Interviewer: The target is a nucleotidyltransferase domain-containing protein from Thermoproteota.

Target sequence: MEKVIRERLEELRRALEEARRFAVCASGVFGEVTAVLYGSYARRDFNEWSDIDVLVLVREGALPKNPLERLSTVVKCLLQTPLVEPVILTVEEFRALVRKRNPIAEDVARHGIVLVDDLGVGRALKSYT

Starting antibody Fv: VH: QVQLVQSGAEVKKPGASVKVSCKASGYSITLFPMNWVRQAPGQGLEWMGNINPSGSSTNYNEKFKNRVTMTRDTSTSTVYMELSSLRSEDTAVYYCARLTFFYFAYWGQGTLVTVSS VL: DIVMTQSPDSLAVSLGERATINCKSSQSVLWSEYNINLLTWYQQKPGQPPKLLIYWASYRRSGVPDRFSGSGSGTDFTLTISSLQAEDVAVYYCQNGKNNRYTFGGGTKVEIK

Modelled complex:
């Protein structure tokens, strides 16, 4: 039991470090971002198959409309942090998910761990719960 | 946690249509393309097509383009695949699969469609 | 469409020995701008959906054992299981990820000799 607890804490720490490396790299791509770890690592219900889920919020106008093209903007970051599965939205798109009670928006608000908060959205996350 | 839950098995006659549903949870279907892949008994995997996250465009394998229609309902987080003019060779397990970075990390449990006279 | 050809169709390997599966594409699957090969490997056991093993030719998905590795570039790719385990008995598929048209190889069945 004690060994299992230490191993899970170490897995969480490695995931957080990788998520933070991705977030810093994404900040270099977009300039100003809010990046939030969410999903199973943020909730601490991860298993050996879990991805590292990172939400990146940017200002309007900086992103292709096609979501697959958005991933291309951060490919160089993903090469360095390959376990990260990013979701890249504008702040306005995220607000729309909040209004619709989208499960990602709720998970981010309840359990999200803020990695970078240039836009101030991270500080406001609790207000959406 | 991402989950894809498909509708139950179907038995159809030749010439009929089938509509398979795939309900997504743990993510938004407006963020990732949904793909459909089928597998005939004892055979390999065959990509059928996808629906763009916006829902405004589809991209079908030429083999199926005149018989397949993919749609979605964002209010129920559900994607649909309808295959018409069924033939016995359409007997297969039909999978929905979410595209990430040009690969499929998440798959539905599969829906067996049996086409028999 | 890019045609994916796997060899062999089936493979029998002793426990603890190396298994090697080949996949060839009819056109390059290289995303040349980023030097990424859009080639994916799946494992499928009877009655189950496929399970992602390797993406971008050589990146293991989280939770996939180190004995699985992918290599190759352009049109020629290899999945290697360095020390075959009983739970590795399955059918393995390669998949092209280029051009928004995702095609699969015919599969390779791996068995214990």
């Amino acid at each position: 039991m004690e060994k299992v607890i230490r191993e899970r804490l170490e897995e969480l720490r490695r995931a957080l470090e990788e998520a933070r490396r991705f977030a810093v790299c994404a900040s270099g791509v977009f300039g100003e971002v809010t990046a939030v770890l969410y999903g199973s690592y943020a909730r601490r219900d991860f298993n050996e198959w879990s991805d590292i889920d990172v939400l990146v919020l940017v200002r309007e106008g900086a992103l292709p409309k096609n979501p697959l093209e958005r991933l291309s903007t951060v490919v160089k970051c993903l090469l360095q942090t390959p376990l990260v599965e990013p979701v890249i939205l504008t702040v306005e798109e995220f607000r729309a998910l909040v209004r619709k009670r989208n499960p990602i928006a709720e998970d981010v608000a309840r359990h999200g761990i803020v990695l970078v908060d240039d836009l101030g959205v991270g500080r406001a996350l609790k207000s959406y719960t | 946690q991402v989950q894809l839950v498909q509708s139950g098995a179907e038995v159809k006659k030749p010439g009929a249509s089938v509509k398979v549903s795939c309900k997504a949870s743990g993510y938004s279907i407006t963020l990732f393309p949904m793909n459909w892949v089928r597998q005939a008994p004892g055979q390999g995997l065959e990509w059928m097509g996808n629906i763009n996250p916006s829902g405004s465009s589809t991209n079908y394998n030429e083999k199926f383009k005149n018989r397949v229609t993919m749609t979605r309902d964002t209010s129920t987080s559900t994607v649909y695949m309808e295959l018409s003019s069924l033939r016995s060779e359409d007997t297969a397990v039909y999978y929905c699969a979410r595209l990430t970075f040009f690969y499929f990390a998440y798959w539905g449990q599969g829906t067996l469609v049996t086409v028999s006279s | 469409d890019i045609v994916m050809t796997q060899s062999p169709d089936s493979l029998a390997v002793s426990l603890g020995e190396r298994a090697t599966i080949n996949c060839k594409s009819s056109q390059s699957v290289l995303w040349s701008e980023y030097n990424i090969n859009l080639l994916t490997w799946y494992q499928q056991k009877p009655g189950q959906p496929p399970k992602l093993l390797i993406y971008w030719a050589s990146y293991r998905r989280s939770g996939v054992p180190d004995r699985f590795s992918g290599s190759g570039s352009g049109t020629d790719f290899t999945l290697t299981i360095s020390s075959l385990q009983a739970e590795d008995v399955a059918v393995y598929y390669c998949q092209n990820g280029k051009n928004n048209r995702y095609t699969f190889g015919g599969g390779t069945k791996v068995e214990i000799k």

Designer: All structures and binding outcomes discussed here are computed predictions, not measurements.

Interviewer: With each chain numbered sequentially, the first design has light-chain W to Y at position 56 and S to F at position 62, both in CDR-L2. What is your verdict?

Designer: The starting antibody, our baseline, has no reliable pose, so the old contacts are unknown. The verdict is unfavourable: predicted binding goes down. The variant cannot be placed confidently either, leaving no structural explanation, and both replacements are dropped.

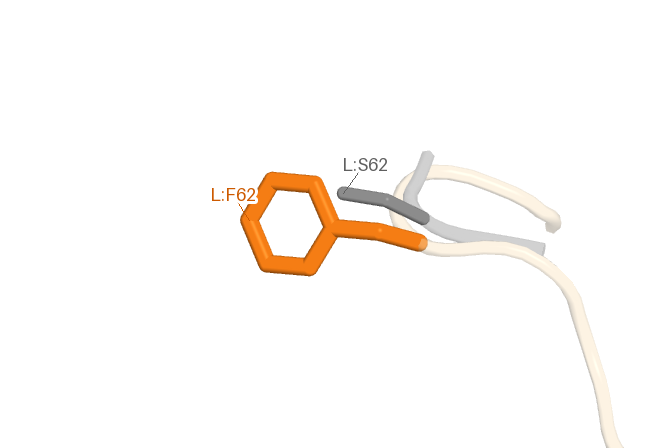
Light-chain S to F at position 62, with the old binder laid onto the new pose, the old side chain gray and the new orange; target residues, blue in close-ups, are too distant to appear. Throughout, dashed lines are the polar contacts of just the one model drawn; the text goes by what most predictions agree on, which may be fewer bonds.

Interviewer: With heavy-chain L to I at position 99, in CDR-H3, and light-chain S to Q at position 62, does the antibody bind more tightly or more loosely?

Designer: Neither; it is predicted to bind about as well. The pose is uncertain both before and after, so neither position has contacts to interpret. The baseline stays.

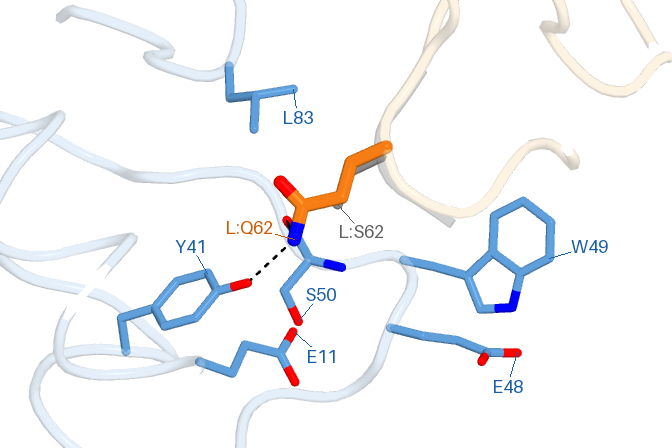
Light-chain S to Q at position 62, with target E48, W49, S50 and L83.

Interviewer: Does heavy-chain L to N at position 31, in CDR-H1, improve on the baseline?

Designer: No, predicted binding declines, and leucine stays. Asparagine is similar in size but polar, so lost hydrophobicity might matter, though there is no dependable pose to support that guess.

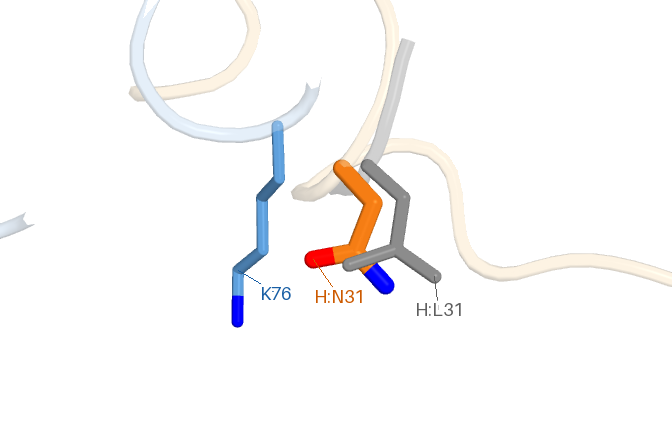
Heavy-chain L to N at position 31, with target K76 and the old binder laid onto the new pose.

Interviewer: Is heavy-chain Y to K at position 27, together with L to I at position 31, an upgrade?

Designer: No, it is a predicted downgrade, and neither is kept. One trades a ring for a positive charge, and the other moves a side-chain branch nearer the backbone. With the pose still unsettled, I cannot assign a cause.

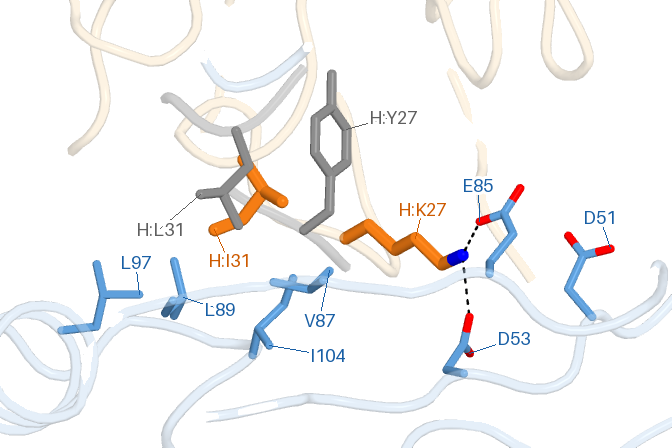
Heavy-chain Y to K at position 27 and L to I at position 31, with target D51, D53, E85, V87, L89, L97 and I104.

Interviewer: What is the binding verdict on heavy-chain F to W at position 32, also in CDR-H1?

Designer: The phenylalanine has no contacts I can trust. The computed verdict is indifferent, with no real change. Tryptophan does settle against target L71, E85 and V87, but those contacts bring no clear advantage, so phenylalanine remains.

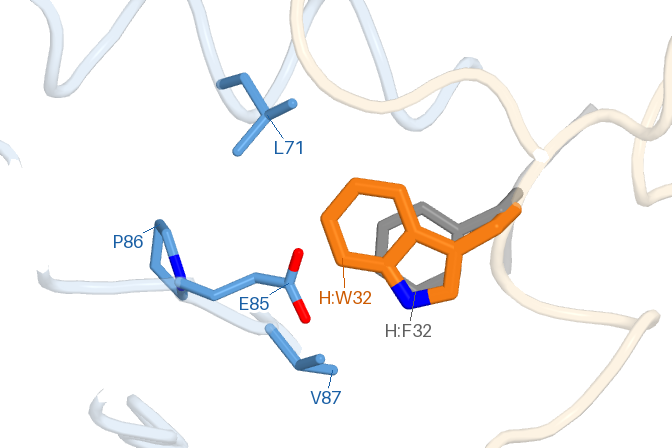
Heavy-chain F to W at position 32, with target L71, E85, P86 and V87.

Interviewer: Would heavy-chain P to L at position 33, the next residue along, tighten or loosen the grip?

Designer: The proline's partners are likewise unknown. The replacement is predicted to tighten the grip greatly, and this design becomes the baseline. Leucine rests against target P67, in a helix. It probably offers a useful nonpolar surface to that ring. Removing proline also frees the backbone and restores an amide hydrogen, which may help CDR-H1 fit. The gain belongs to this replacement, but either mechanism could supply it.

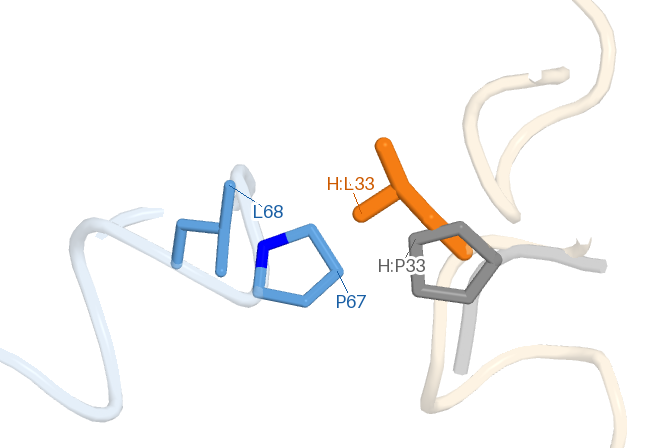
Heavy-chain P to L at position 33, with target P67 and L68.

Interviewer: How do you judge heavy-chain Y to N at position 27 with R to P at position 98?

Designer: In the baseline, heavy-chain Y27 grazes target I104, while R98, in CDR-H3, forms a salt bridge with target E85. The result is unfavourable: modelled binding goes down, and the baseline holds.

Asparagine only brushes target Y38 and I104, and proline finds no lasting partner. Nearby contacts shift too: heavy-chain Y106 gains a hydrogen bond to target E85, but heavy-chain L99 loses its packing with target L68. Losing the salt bridge and constraining CDR-H3 is a plausible cause, although position 27 may share the blame.

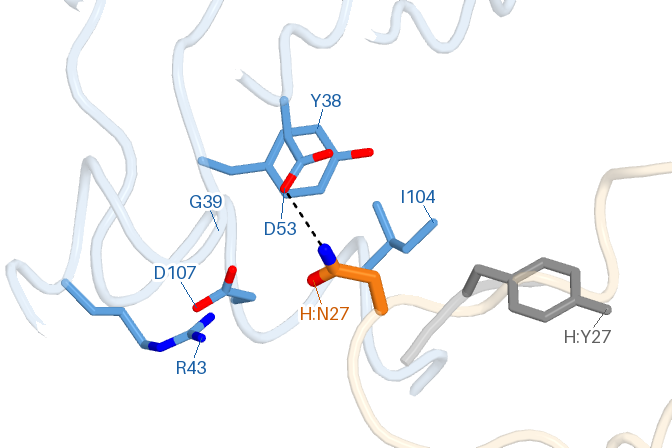
Heavy-chain Y to N at position 27, with target Y38, R43, D53 and I104.

Interviewer: Take heavy-chain S to F at position 28 and light-chain Y to H at position 34. Is binding tighter or looser than the baseline's?

Designer: The serine, in CDR-H1, just reaches target N102 and I104, and the tyrosine, in CDR-L1, lies against target V75 and K76. Predicted binding is far tighter, and both replacements enter the baseline.

Phenylalanine nestles among target Y38, V87, L97, I104 and A105, while histidine keeps only the V75 contact. Elsewhere, heavy-chain N52 gains packing with target P67, and light-chain R61 loses a salt bridge to target D51. I suspect the ring fills a hydrophobic patch that serine is too small and polar to cover, but its effect is not separated from the histidine's.

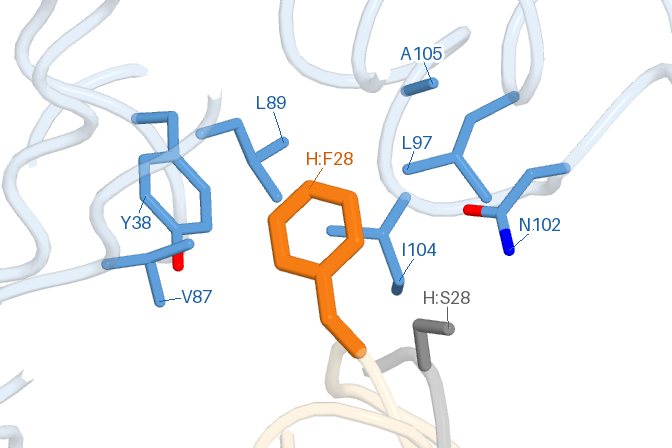
Heavy-chain S to F at position 28, with target Y38, V87, L97, I104 and A105.

Interviewer: Does binding improve with heavy-chain L to F at position 31 and T to G at position 100?

Designer: The leucine sits against target V87 and L89, and the threonine, in CDR-H3, skims target L68, L71 and E85. Yes, predicted binding improves, and this is the new baseline.

Phenylalanine meets target L89 and E93, glycine lightly touches target L68, and light-chain S62 gains a hydrogen bond to the backbone of target E48. The ring's longer reach may help, or glycine may let CDR-H3 relax at little cost in contact.

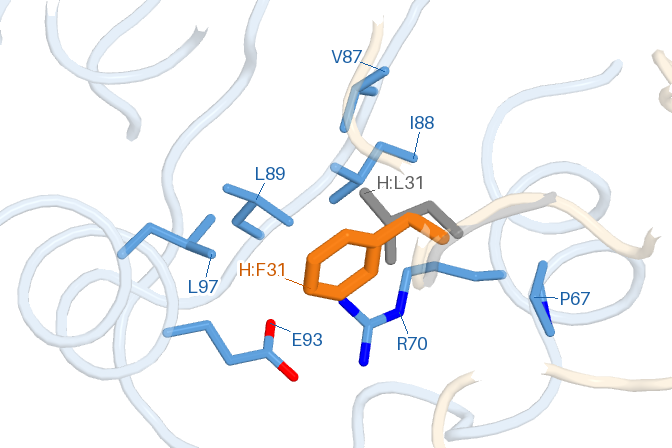
Heavy-chain L to F at position 31, with target V87, L89, E93 and L97.

Interviewer: Is heavy-chain F to L at both positions 101 and 102 an upgrade?

Designer: In CDR-H3, F101 spreads across target L71, S72, V75 and L78, and F102 leans on target L68. No, it is a sideways move in the prediction, and both rings stay. Leucine at 101 retains only target L71, leucine at 102 still meets target L68, and light-chain W31 picks up target S72. Smaller hydrophobic side chains seem adequate on this helical surface, perhaps helped by that light-chain contact.

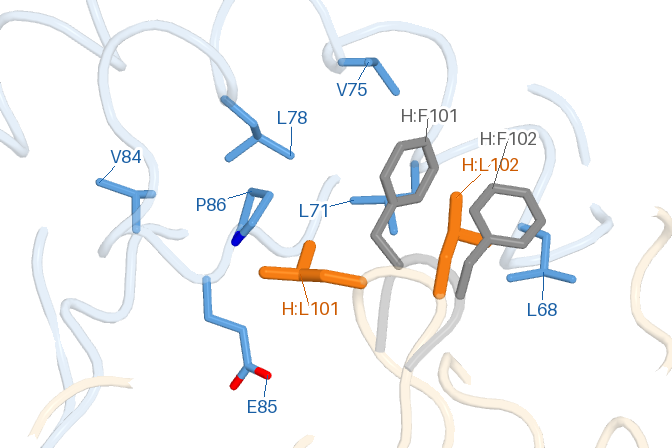
Heavy-chain F to L at positions 101 and 102, with target L68, L71, V75 and L78.

Interviewer: What is the verdict on heavy-chain F to I at position 31 with light-chain W to F at position 56?

Designer: The heavy-chain ring contacts target L89 and E93, and the tryptophan covers target L78 and L79. The verdict is strongly unfavourable: much weaker predicted binding, so neither is kept.

Isoleucine lies against target V87 and L89, and the smaller light-chain ring holds L79 but loses L78. Despite some new light-chain packing, the hydrogen bond to target E48 disappears, as does heavy-chain F32's packing with target E85. Reduced coverage of the target leucines may hurt, as may isoleucine's branching near the backbone.

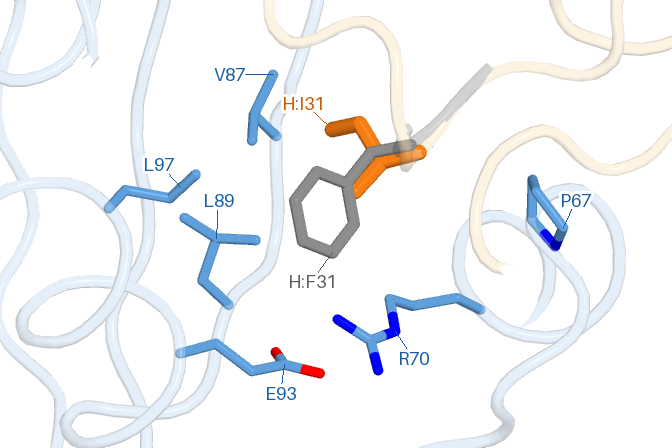
Heavy-chain F to I at position 31, with target V87, L89, E93 and L97.

Interviewer: Would heavy-chain F to L at position 102, with A to K at position 105, tighten or loosen the grip?

Designer: The phenylalanine touches target L68, while the alanine, also in CDR-H3, has no consistent partner. Likely neither: the computed grip is about the same, and the baseline stands. Leucine keeps the L68 contact and lysine forms salt bridges with target D51 and E85, while heavy-chain F101 slips off target L78. The cost of stripping water from the charges may cancel their attraction.

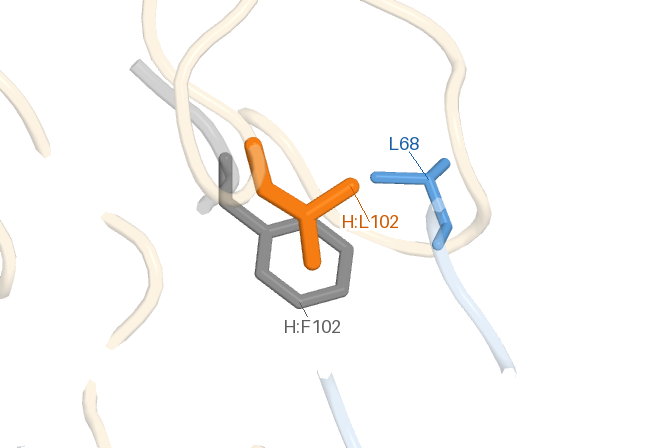
Heavy-chain F to L at position 102, with target L68.

Interviewer: What verdict would you give heavy-chain G to S at position 55, in CDR-H2, plus A to K at position 105?

Designer: Neither original residue steadily engages the target. Neutral; predicted binding is flat, and neither is adopted. Serine finds no regular partner, lysine pairs with target D51, and heavy-chain F32 loses its packing with target E85. That gain and loss may offset each other.

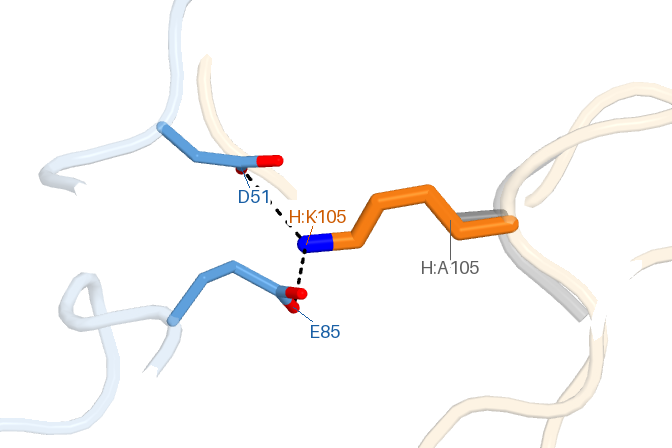
Heavy-chain A to K at position 105, with target D51 and E85.

Interviewer: Does heavy-chain F to Y at position 32, with A to K at position 105, bind more tightly or more loosely?

Designer: The phenylalanine rests on target E85 and V87, and the alanine is unengaged. It is expected to bind about as well, so the baseline is unchanged. Tyrosine keeps only V87, while lysine bridges to target D51 and E85. The added hydroxyl appears to offer nothing useful.

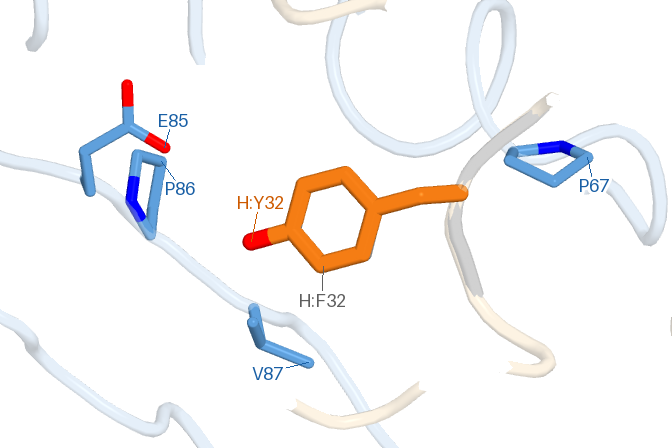
Heavy-chain F to Y at position 32, with target P67, E85, P86 and V87.

Interviewer: Does pairing heavy-chain F to Y at position 32 with F to L at position 102 improve binding?

Designer: The first ring starts on target E85 and V87, the second on target L68. No, modelled binding declines, and both phenylalanines stay.

Leucine still reaches L68, but tyrosine merely grazes target P67, E85, P86 and V87. Heavy-chain F101 loses target L78, and light-chain S62 loses its hydrogen bond to target E48. Each replacement is tolerated alongside lysine at heavy-chain 105, so small packing losses may add up here, or the lysine may mask a cost there.

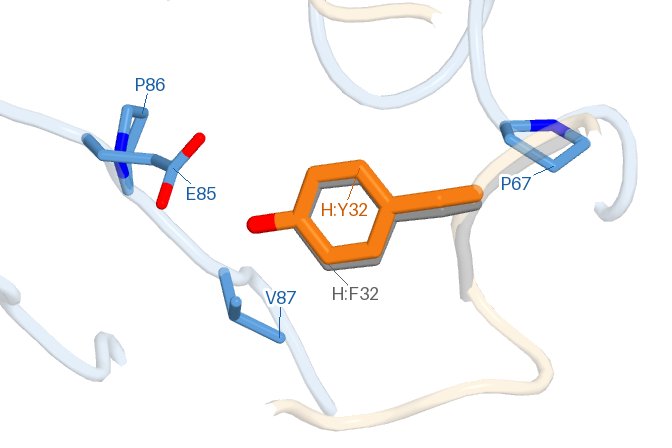
Heavy-chain F to Y at position 32, shown beside target P67, E85, P86 and V87.

Interviewer: Is heavy-chain A to K at position 105 an upgrade by itself?

Designer: The alanine has no stable contact to lose. No, it is a predicted sideways move, and alanine stays. Lysine again forms a salt bridge with target D51, suggesting that this charge pair roughly repays the cost of desolvating and ordering a long side chain.

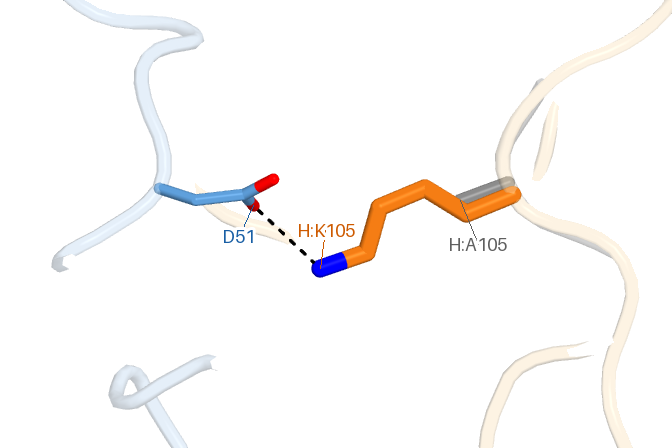
Heavy-chain A to K at position 105, with target D51.

Interviewer: What is the verdict on heavy-chain G to F at position 26 with F to Q at position 31?

Designer: The glycine, in CDR-H1, brushes target I104, and the phenylalanine lies on target L89 and E93. Indifferent: predicted binding shows no real change, and the baseline stays. The new ring at 26 still only skims I104, while glutamine packs against target V87 and L89, probably using its methylene groups. So position 31 may not need a ring, unless the replacement at 26 hides a loss.

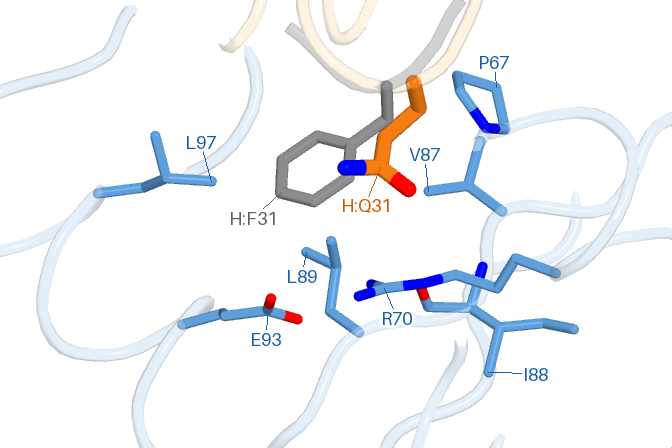
Heavy-chain F to Q at position 31, with target V87, L89, E93 and L97.

Interviewer: Which design is best overall?

Designer: The one carrying heavy-chain F28, F31, L33 and G100 with light-chain H34. It is predicted to bind far better than the starting antibody, with a confidently modelled interface.

Its sequence: VH: QVQLVQSGAEVKKPGASVKVSCKASGYFITFFLMNWVRQAPGQGLEWMGNINPSGSSTNYNEKFKNRVTMTRDTSTSTVYMELSSLRSEDTAVYYCARLGFFYFAYWGQGTLVTVSS VL: DIVMTQSPDSLAVSLGERATINCKSSQSVLWSEHNINLLTWYQQKPGQPPKLLIYWASYRRSGVPDRFSGSGSGTDFTLTISSLQAEDVAVYYCQNGKNNRYTFGGGTKVEIK

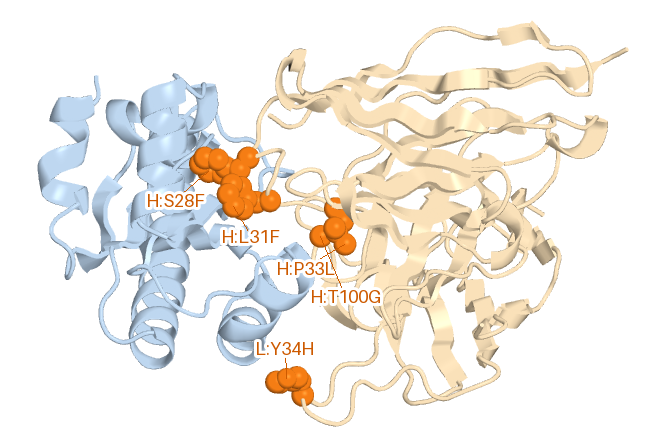
The whole final complex, with the target pale blue, the binder pale orange and side chains that differ from the start as orange spheres.

Interviewer: What does this target want from a binder?

Designer: The predictions favour broad hydrophobic coverage. In heavy-chain CDR-H1, that means leucine at 33 against target P67, the only gain traced to a single replacement, and phenylalanine at 28 in the patch around target Y38, L97 and I104. Phenylalanine also suits heavy-chain 31, by target L89, and 32, by target V87, although glutamine at 31 is tolerated in one pairing.

Along the target's helical surface from L68 to L79, they favour nonpolar side chains at heavy-chain 99, 101 and 102, with leucine able to stand in for the rings, beside light-chain W31, H34, I36 and W56. Polar contacts complete the modelled interface: heavy-chain R98 pairs with target E85, heavy-chain Y106 hydrogen-bonds to target D51, and light-chain Y55, S62 and G63 bond to the target backbone at P82 or E48.

The predictions disfavour proline at heavy-chain 33 and, in the starting antibody, asparagine at heavy-chain 31. Paired replacements cast suspicion on heavy-chain isoleucine at 31, proline at 98, losing the tyrosine at 27, and tyrosine at 32 combined with leucine at 102, as well as smaller rings at light-chain 56. An extra salt bridge from heavy-chain 105 brings no predicted gain.